# Shaping an antibody against a phosphopantetheine-binding protein

The target, a phosphopantetheine-binding protein from Bacteroidota: MNETELKKIILQSLKKVAPDTNPEILQAGDKIREKLDMDSFDALRFIVELNEKTGVDIPEEDYWKIVTLKDLMHYIMKK

The starting antibody Fv: VH: QVQLVQSGAEVKKPGASVKVSCKASGYTITDDGINWVRQAPGQGLEWMGWILPELGITNYAQKVQGRVTMTADTSTSTAYMDLRSLRSDDTAVYYCARLEIRTPDSYNWVWGQGTTVTVSS VL: DIVMTQTPLSLSVTPGQPASISCKSSQSPSYNDPNISLYWYLQKPGQPPQLLIYKASNRASGVPDRFSGSGSGTDFTLKISRVEAEDVGIYYCMQTLNDPVTFGQGTKVEIK

Modelled complex:
């Protein structure tokens, strides 16, 4: 999976979880939850959606590593 | 149609363990987050943690970290909360509560009936 | 942790009179107003909690319109315009912005 395909999957997953937002406005350094106004359960919904689309499990201990769009993409690409 | 049925009341001595079960009917728990919340007699609600049954991922409240294990058996649609090294201040009603993870804007938890755990010497 | 503080802890109300319950949070349960991850529950004796208000101000399905929620920042209010006998119980505010999920201490509402 290349970076362009992964970004598309991430943005589509965010739109599914937060349908009243426009995830396409996210820039690489944006904090995802803050920019899209996601609470802790919205974040869990996103983790589940990502796992379904990418097969990557993100344990709670790693949530500090996926704060920005850039960080999340690097995390998944490394797996 | 969705119901959570919890195991029966338990009486325990300090230092023992308790395992509370929470069986779902009317749906598959793999699509949910299961919260555990307790309430000591005459006291407020205290969140203990959650599990994502499909992934086995958990997050525990700091106060019970190290003493609690939350698990799920997806083949029986049953979640479990195991609390070890019991103390008298663990005396409480223990609730499981379902949050529908795959539905955006699902805000209403479905609660089990509660399980009374009494810890006394 | 976001600490939720309710006042009063106990409230005795004449039937048909209004009631008001305050919930203050140690941090805003919101990144961007007006999306506020704050909830109100009623727990009747011997029952699990039941949802009254979600996202600070929205009534849950089946909740009478005498219940209303309001507030922003760190200061939130549940109002009951005319208290009825069926409204007796313990009211809790809850935040879900960040784990741990936290509740207020509860406000017991009784009929006098």
């Amino acid at each position: 999976m290349n970076e362009t395909e992964l970004k598309k999957i991430i943005l589509q997953s965010l739109k599914k979880v937060a349908p009243d937002t426009n995830p396409e406005i996210l820039q690489a350094g944006d904090k995802i939850r803050e920019k899209l106004d996601m609470d802790s359960f919205d974040a869990l919904r996103f983790i589940v959606e990502l796992n379904e689309k990418t097969g990557v499990d993100i344990p709670e201990e790693d949530y500090w590593k996926i704060v920005t769009l850039k960080d999340l993409m690097h995390y998944i690409m490394k797996k | 149609q969705v119901q959570l049925v919890q195991s029966g009341a338990e009486v325990k001595k300090p230092g023992a363990s308790v395992k509370v079960s929470c069986k779902a009917s009317g749906y598959t728990i793999t699509d949910d987050g299961i919260n555990w919340v307790r309430q000591a007699p005459g006291q407020g609600l205290e969140w203990m943690g959650w599990i994502l049954p499909e992934l086995g991922i958990t997050n525990y409240a700091q106060k019970v970290q190290g003493r609690v294990t939350m698990t799920a058996d997806t083949s029986t649609s049953t979640a479990y909360m195991d609390l070890r090294s019991l103390r008298s201040d663990d005396t409480a009603v223990y609730y499981c509560a379902r949050l529908e993870i795959r539905t955006p804007d699902s805000y209403n938890w479905v609660w089990g009936q509660g399980t009374t755990v009494t810890v006394s010497s | 942790d976001i600490v939720m503080t309710q006042t009063p802890l106990s409230l005795s109300v004449t039937p048909g009179q209004p009631a008001s319950i305050s919930c203050k949070s140690s941090q805003s349960p919101s990144y961007n107003d007006p999306n506020i991850s704050l909830y109100w529950y009623l727990q009747k004796p011997g029952q699990p909690p039941q949802l009254l208000i979600y996202k600070a101000s929205n009534r849950a399905s089946g909740v009478p319109d005498r219940f209303s929620g309001s507030g922003s920042g760190t200061d939130f209010t549940l109002k009951i315009s005319r208290v009825e006998a069926e409204d007796v119980g313990i009211y809790y505010c809850m935040q879900t912005l960040n784990d741990p999920v936290t509740f207020g201490q509860g406000t017991k509402v009784e009929i006098k």

The site is largely helical. The heavy chain covers a hydrophobic strip formed by target Phe41, Leu44 and Val48, while the light chain mainly meets a polar stretch from target Arg33 to Ser40, including Asp37 and Asp39.

All structures and binding effects described here are computed, not measured. Residues are numbered sequentially along each chain, not by an antibody scheme. Each candidate is built from and compared with the parent sequence, the best design so far.

## Light-chain loops and the Phe41 pocket

What happens with arginine in place of light-chain Tyr31 and lysine in place of light-chain Thr96?

Predicted binding is greatly reduced. In the parent sequence, Tyr31 rests against target Arg33 and Glu34, while Thr96 hydrogen-bonds to target Asp39 and Ser40 and touches Phe41. The candidate has no reliable pose. Long, positive side chains may fit poorly here, but neither mutation can be blamed individually.

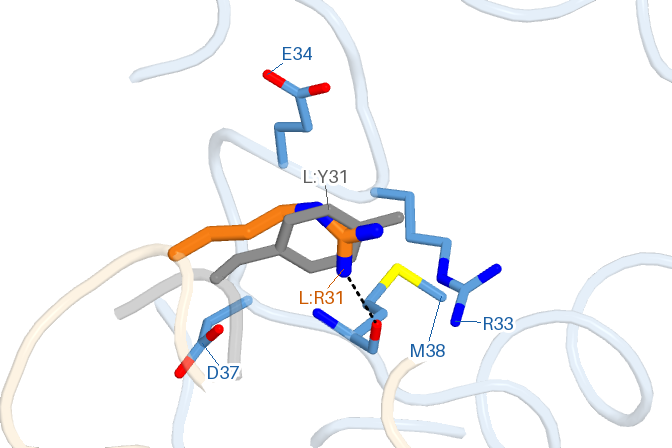
Arginine (orange) in place of light-chain Tyr31 (gray), with target Arg33, Glu34, Asp37 and Met38 (blue). The close-ups each come from a single predicted structure, whose polar contacts are dashed; the text counts only contacts that most of the models share.

How does aspartate in place of light-chain Tyr31 fare?

It is expected to hurt badly, and its contacts are uncertain. An acid might seem a good partner for target Arg33, but Glu34 and Asp37 are also close, and the tyrosine's broad packing surface is probably missed.

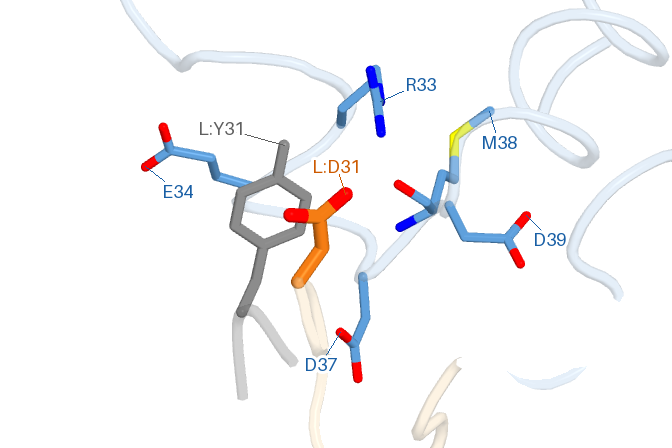
Aspartate in place of light-chain Tyr31, overlaid on the parent pose near target Arg33, Glu34 and Asp37.

What about valine in place of heavy-chain Trp109 with tyrosine in place of light-chain Leu97?

This candidate is expected to be a much weaker binder. Trp109 normally lies against target Phe41, and Leu97 touches target Asp39 while its backbone bonds to Arg33 and Ser40. No dependable complex emerges, so a gap at one position and crowding at the other are only possibilities.

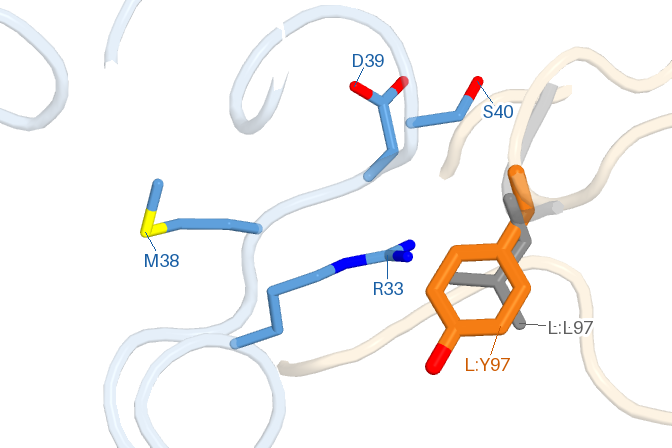
Tyrosine in place of light-chain Leu97, overlaid on the parent pose near target Arg33, Asp39 and Ser40.

What follows from histidine in place of light-chain Tyr31 and glutamate in place of light-chain Thr96?

The pair is predicted to be very harmful, and the binding geometry is unresolved. Histidine offers a smaller ring to target Arg33 and Glu34, and glutamate would bring negative charge toward target Asp39. Either could contribute.

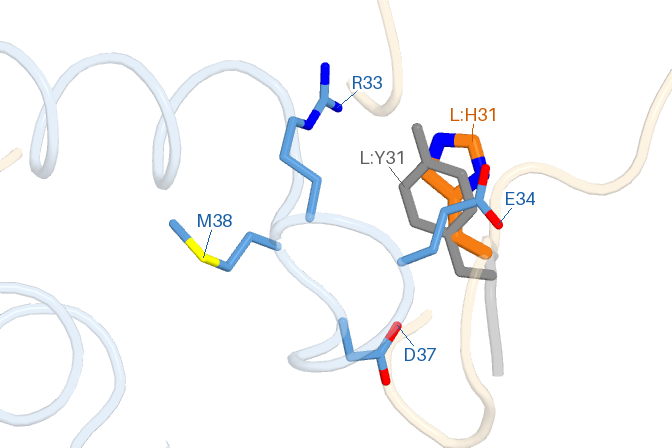
Histidine in place of light-chain Tyr31, overlaid on the parent pose near target Arg33 and Glu34.

## The heavy-chain side

How does the design respond to arginine in place of heavy-chain Leu55 and tyrosine in place of heavy-chain Arg102?

These mutations are predicted to impair binding severely. In the parent sequence, Leu55 touches target Asn51 and Arg102 forms a salt bridge with target Glu52. Tyrosine cannot supply that charge, though two mutations and no trustworthy pose leave the cause open.

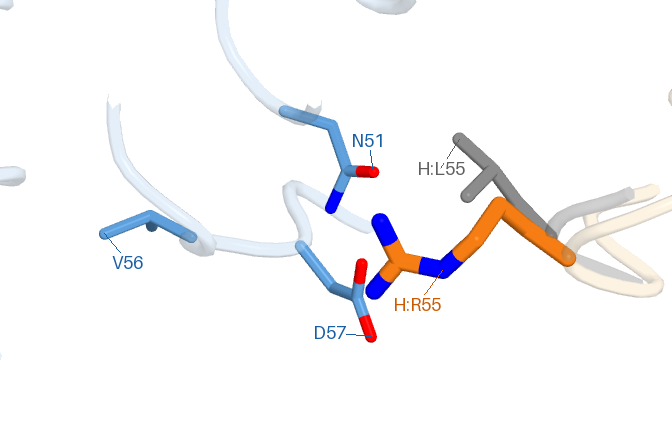
Arginine in place of heavy-chain Leu55, overlaid on the parent pose near target Asn51, Val56 and Asp57.

What does leucine in place of heavy-chain Thr58 do?

Predicted binding is essentially unchanged. Both residues only graze target Glu60, which may explain the tolerance. Elsewhere, heavy-chain Arg102 gains contact with target Val48, and heavy-chain Thr103 loses a backbone hydrogen bond to target Arg45. The mutation is not kept.

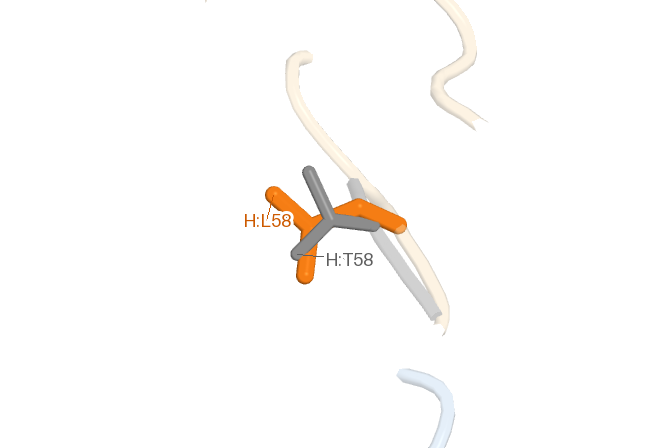
Leucine in place of heavy-chain Thr58, with no target residue close enough to draw.

And methionine in place of heavy-chain Leu52?

This mutation is expected to hurt. Leucine sits against target Leu44 and Val48, whereas the methionine candidate cannot be placed with confidence. Both are hydrophobic, so leucine's compact, branched shape probably matters too.

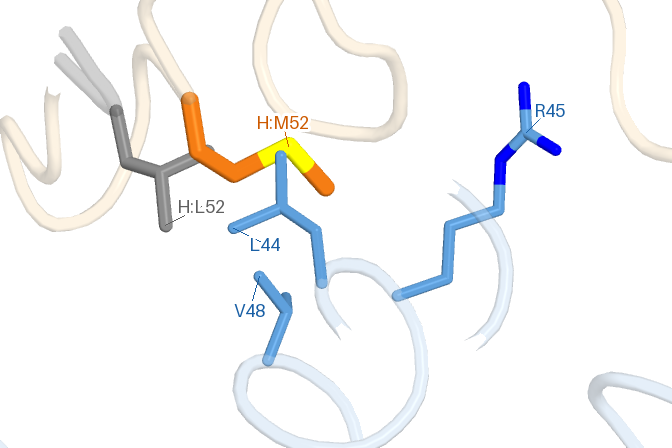
Methionine in place of heavy-chain Leu52, with target Leu44, Arg45 and Val48.

## Around target Asp37

What is the effect of aspartate in place of heavy-chain Leu99 and arginine in place of light-chain Asn32?

A far weaker binder is expected. Leu99 ordinarily contacts target Phe41, and Asn32 hydrogen-bonds with target Glu34 and Asp37. Burying an acid beside a phenyl ring is generally costly, but the new contacts are uncertain and the arginine may share responsibility.

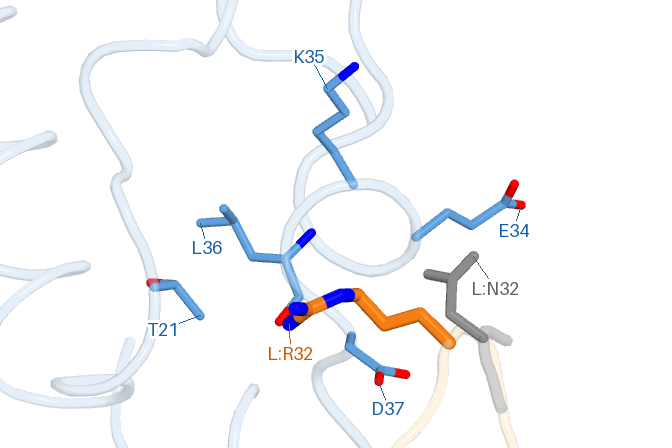
Arginine in place of light-chain Asn32, overlaid on the parent pose near target Glu34, Lys35 and Asp37.

How does alanine in place of light-chain Pro34 fare?

Predicted binding is improved, and this candidate becomes the parent sequence. Proline makes no lasting target contact and lacks a backbone NH, whereas alanine has one and forms a backbone hydrogen bond to target Asp37. Light-chain Ser30 and Asn35 also gain bonds to Asp37, although light-chain Asn32 loses its bond to the target Glu34 backbone. The loop seems to cradle the acid more fully.

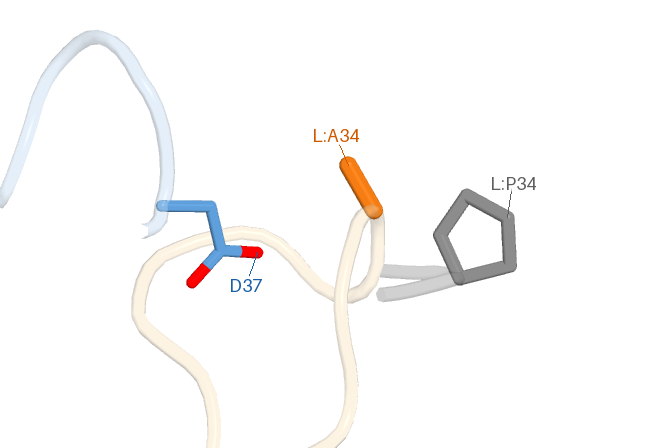
Alanine in place of light-chain Pro34 beside target Asp37, with the earlier binder overlaid on the new pose.

## Heavy-chain loops along the helix

What happens with tryptophan in place of heavy-chain Asn35 and valine in place of heavy-chain Leu55?

Together they are expected to hurt greatly. Position 35 still touches target Phe41, but the antibody shifts, and position 55 moves from target Asn51 to Val48. Heavy-chain Ile101, Arg102 and Ser106 lose their respective links to target Val48, Glu52 and Arg45. Tryptophan's bulk could drive the shift, though it is not tested alone.

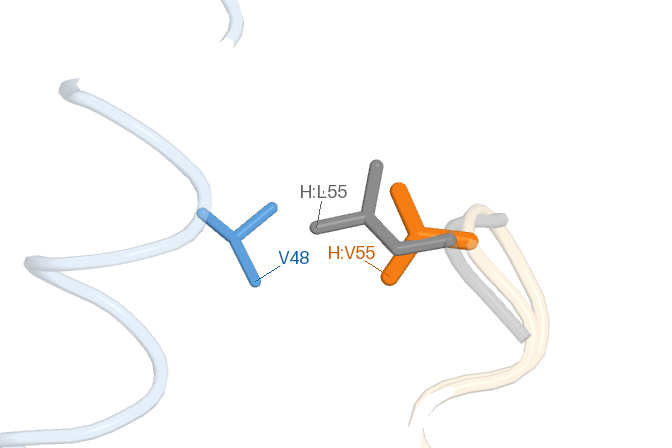
Valine in place of heavy-chain Leu55 beside target Val48, with the earlier binder overlaid on the new pose.

What about leucine in place of heavy-chain Ile57?

It is predicted to be harmless, with no clear gain, and is not kept. Both isomers merely brush the surface around target Ile58 and Tyr63. A new backbone bond from heavy-chain Ile101 to target Arg45 brings no evident benefit.

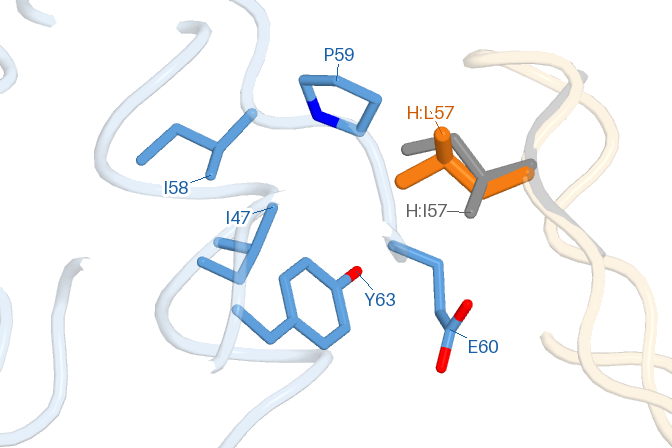
Leucine in place of heavy-chain Ile57, with target Ile47, Ile58, Pro59 and Tyr63.

How does asparagine in place of heavy-chain Ser106 compare?

Predicted binding is about the same, so serine stays. Either residue bonds to target Arg45 through its backbone, which probably makes the side chain less important. Heavy-chain Ile101 again gains a backbone bond to that arginine.

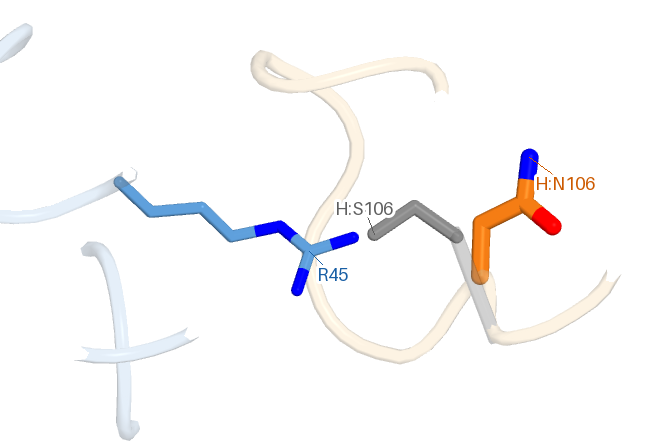
Asparagine in place of heavy-chain Ser106, with target Arg45.

## Target Asp39 and its neighbors

What does aspartate in place of light-chain Ser37 do?

It is predicted to be very harmful. Serine's hydrogen bond to target Asp39 gives way to a negative charge near both target Asp37 and Asp39, making repulsion the likely cause. Light-chain Ser30 and Asn32 also lose bonds to target Asp37, and light-chain Lys55 loses a salt bridge with target Asp39.

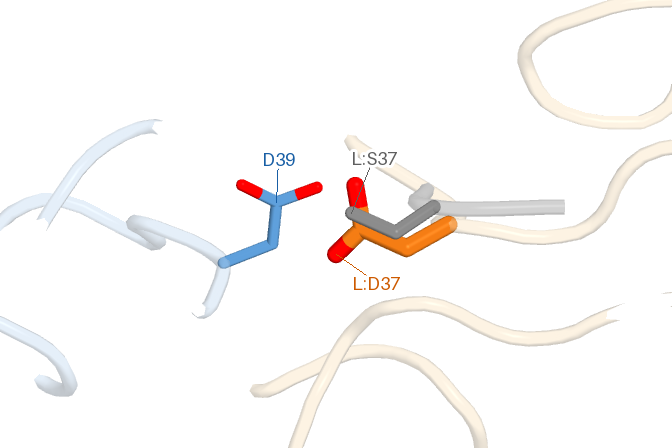
Aspartate in place of light-chain Ser37, with target Asp39.

What follows from asparagine in place of heavy-chain Tyr107?

This mutation is expected to help and joins the parent sequence. Tyrosine has no consistent target contact, but asparagine hydrogen-bonds to both target Asp39 and Arg45, as suits an amide that can donate and accept. That apparently outweighs the costs: heavy-chain Asn35 leaves target Phe41, the light-chain Lys55 salt bridge breaks, and heavy-chain Glu54 approaches the like-charged target Glu52.

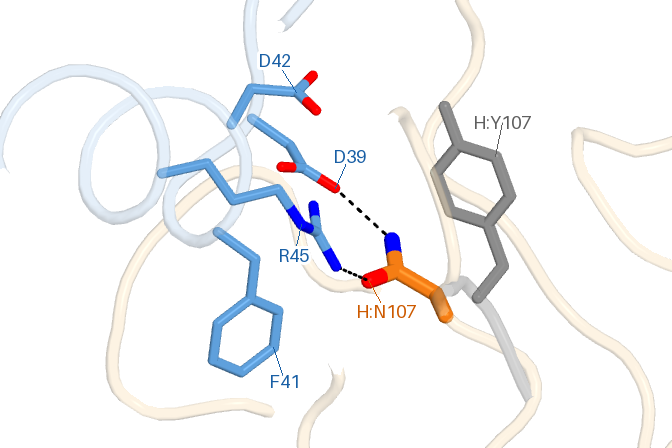
Asparagine in place of heavy-chain Tyr107, with target Asp39, Phe41, Asp42 and Arg45.

How do aspartate in place of heavy-chain Leu52 and glutamate in place of light-chain Ser37 fare together?

Predicted binding is sharply reduced, with no convincing pose. One acid replaces hydrophobic contact with target Leu44 and Val48, and the other would face target Asp39. Both look mismatched, but their effects cannot be separated.

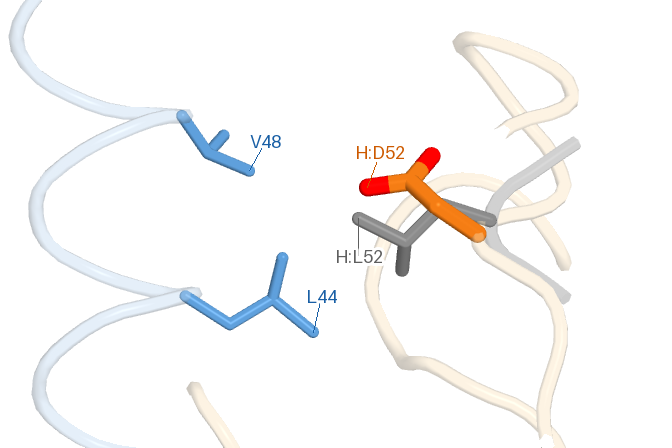
Aspartate in place of heavy-chain Leu52, overlaid on the parent pose near target Leu44 and Val48.

## The edges of the site

What is the effect of leucine in place of light-chain Asn32?

It is predicted to impair binding. Leucine keeps both the backbone bond and the packing with target Asp37, while light-chain Asn35 gains a bond to target Asp42 and the light-chain Lys55 salt bridge returns. The contacts do not explain this outcome.

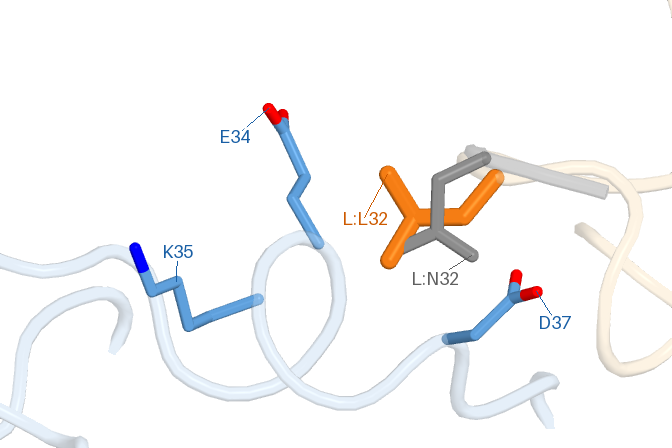
Leucine in place of light-chain Asn32, with target Glu34, Lys35 and Asp37.

What happens with lysine in place of heavy-chain Ile57 and methionine in place of heavy-chain Thr58?

The candidate is expected to be a stronger binder, and both mutations are kept. Where isoleucine only skims target Leu44 and Tyr63, lysine forms a salt bridge with target Asp57 and bonds to the target Ile58 backbone. Methionine, like threonine, hardly reaches target Glu60. Heavy-chain Glu54 moves clear of target Glu52, and heavy-chain Asn59 loses contact with target Glu60. The contacts point toward lysine, but no candidate isolates it.

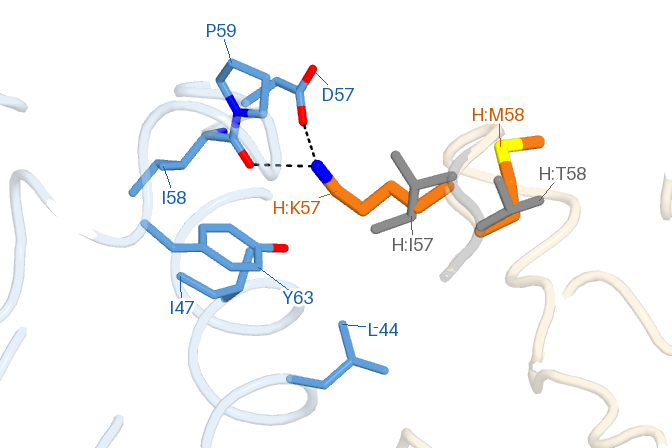
Lysine and methionine in place of heavy-chain Ile57 and Thr58, with target Leu44, Asp57, Ile58 and Tyr63.

## The whole interface

The best design overall: VH: QVQLVQSGAEVKKPGASVKVSCKASGYTITDDGINWVRQAPGQGLEWMGWILPELGKMNYAQKVQGRVTMTADTSTSTAYMDLRSLRSDDTAVYYCARLEIRTPDSNNWVWGQGTTVTVSS VL: DIVMTQTPLSLSVTPGQPASISCKSSQSPSYNDANISLYWYLQKPGQPPQLLIYKASNRASGVPDRFSGSGSGTDFTLKISRVEAEDVGIYYCMQTLNDPVTFGQGTKVEIK

It carries light-chain Ala34 and heavy-chain Lys57, Met58 and Asn107, and is expected to be a much stronger binder than the start.

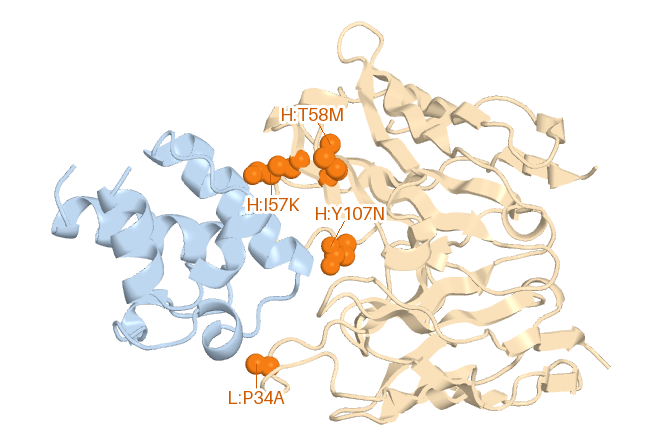
The final complex, with the target pale blue, the antibody pale orange and the mutated side chains as orange spheres.

The predictions favor a hydrophobic center: heavy-chain Trp50, Leu99 and Trp109 and light-chain Val101 around target Phe41, with branched heavy-chain Leu52, Leu55 and Ile101 along target Leu44 and Val48.

Around target Asp37, they favor hydrogen-bond donors, including a free backbone NH at light-chain position 34, in a loop that keeps aromatic Tyr31 and polar Asn32. Target Asp39 appears best served by small, neutral polar partners: light-chain Ser37 and Thr96 and heavy-chain Asn107. At the rim, positive heavy-chain Lys57 and Arg102 complement target Asp57 and Glu52.

The predictions argue against acids at light-chain positions 31 and 37, leucine at light-chain 32 and methionine at heavy-chain 52. Less certainly, because those mutations come in pairs, they also discourage new charges or large size changes around target Phe41.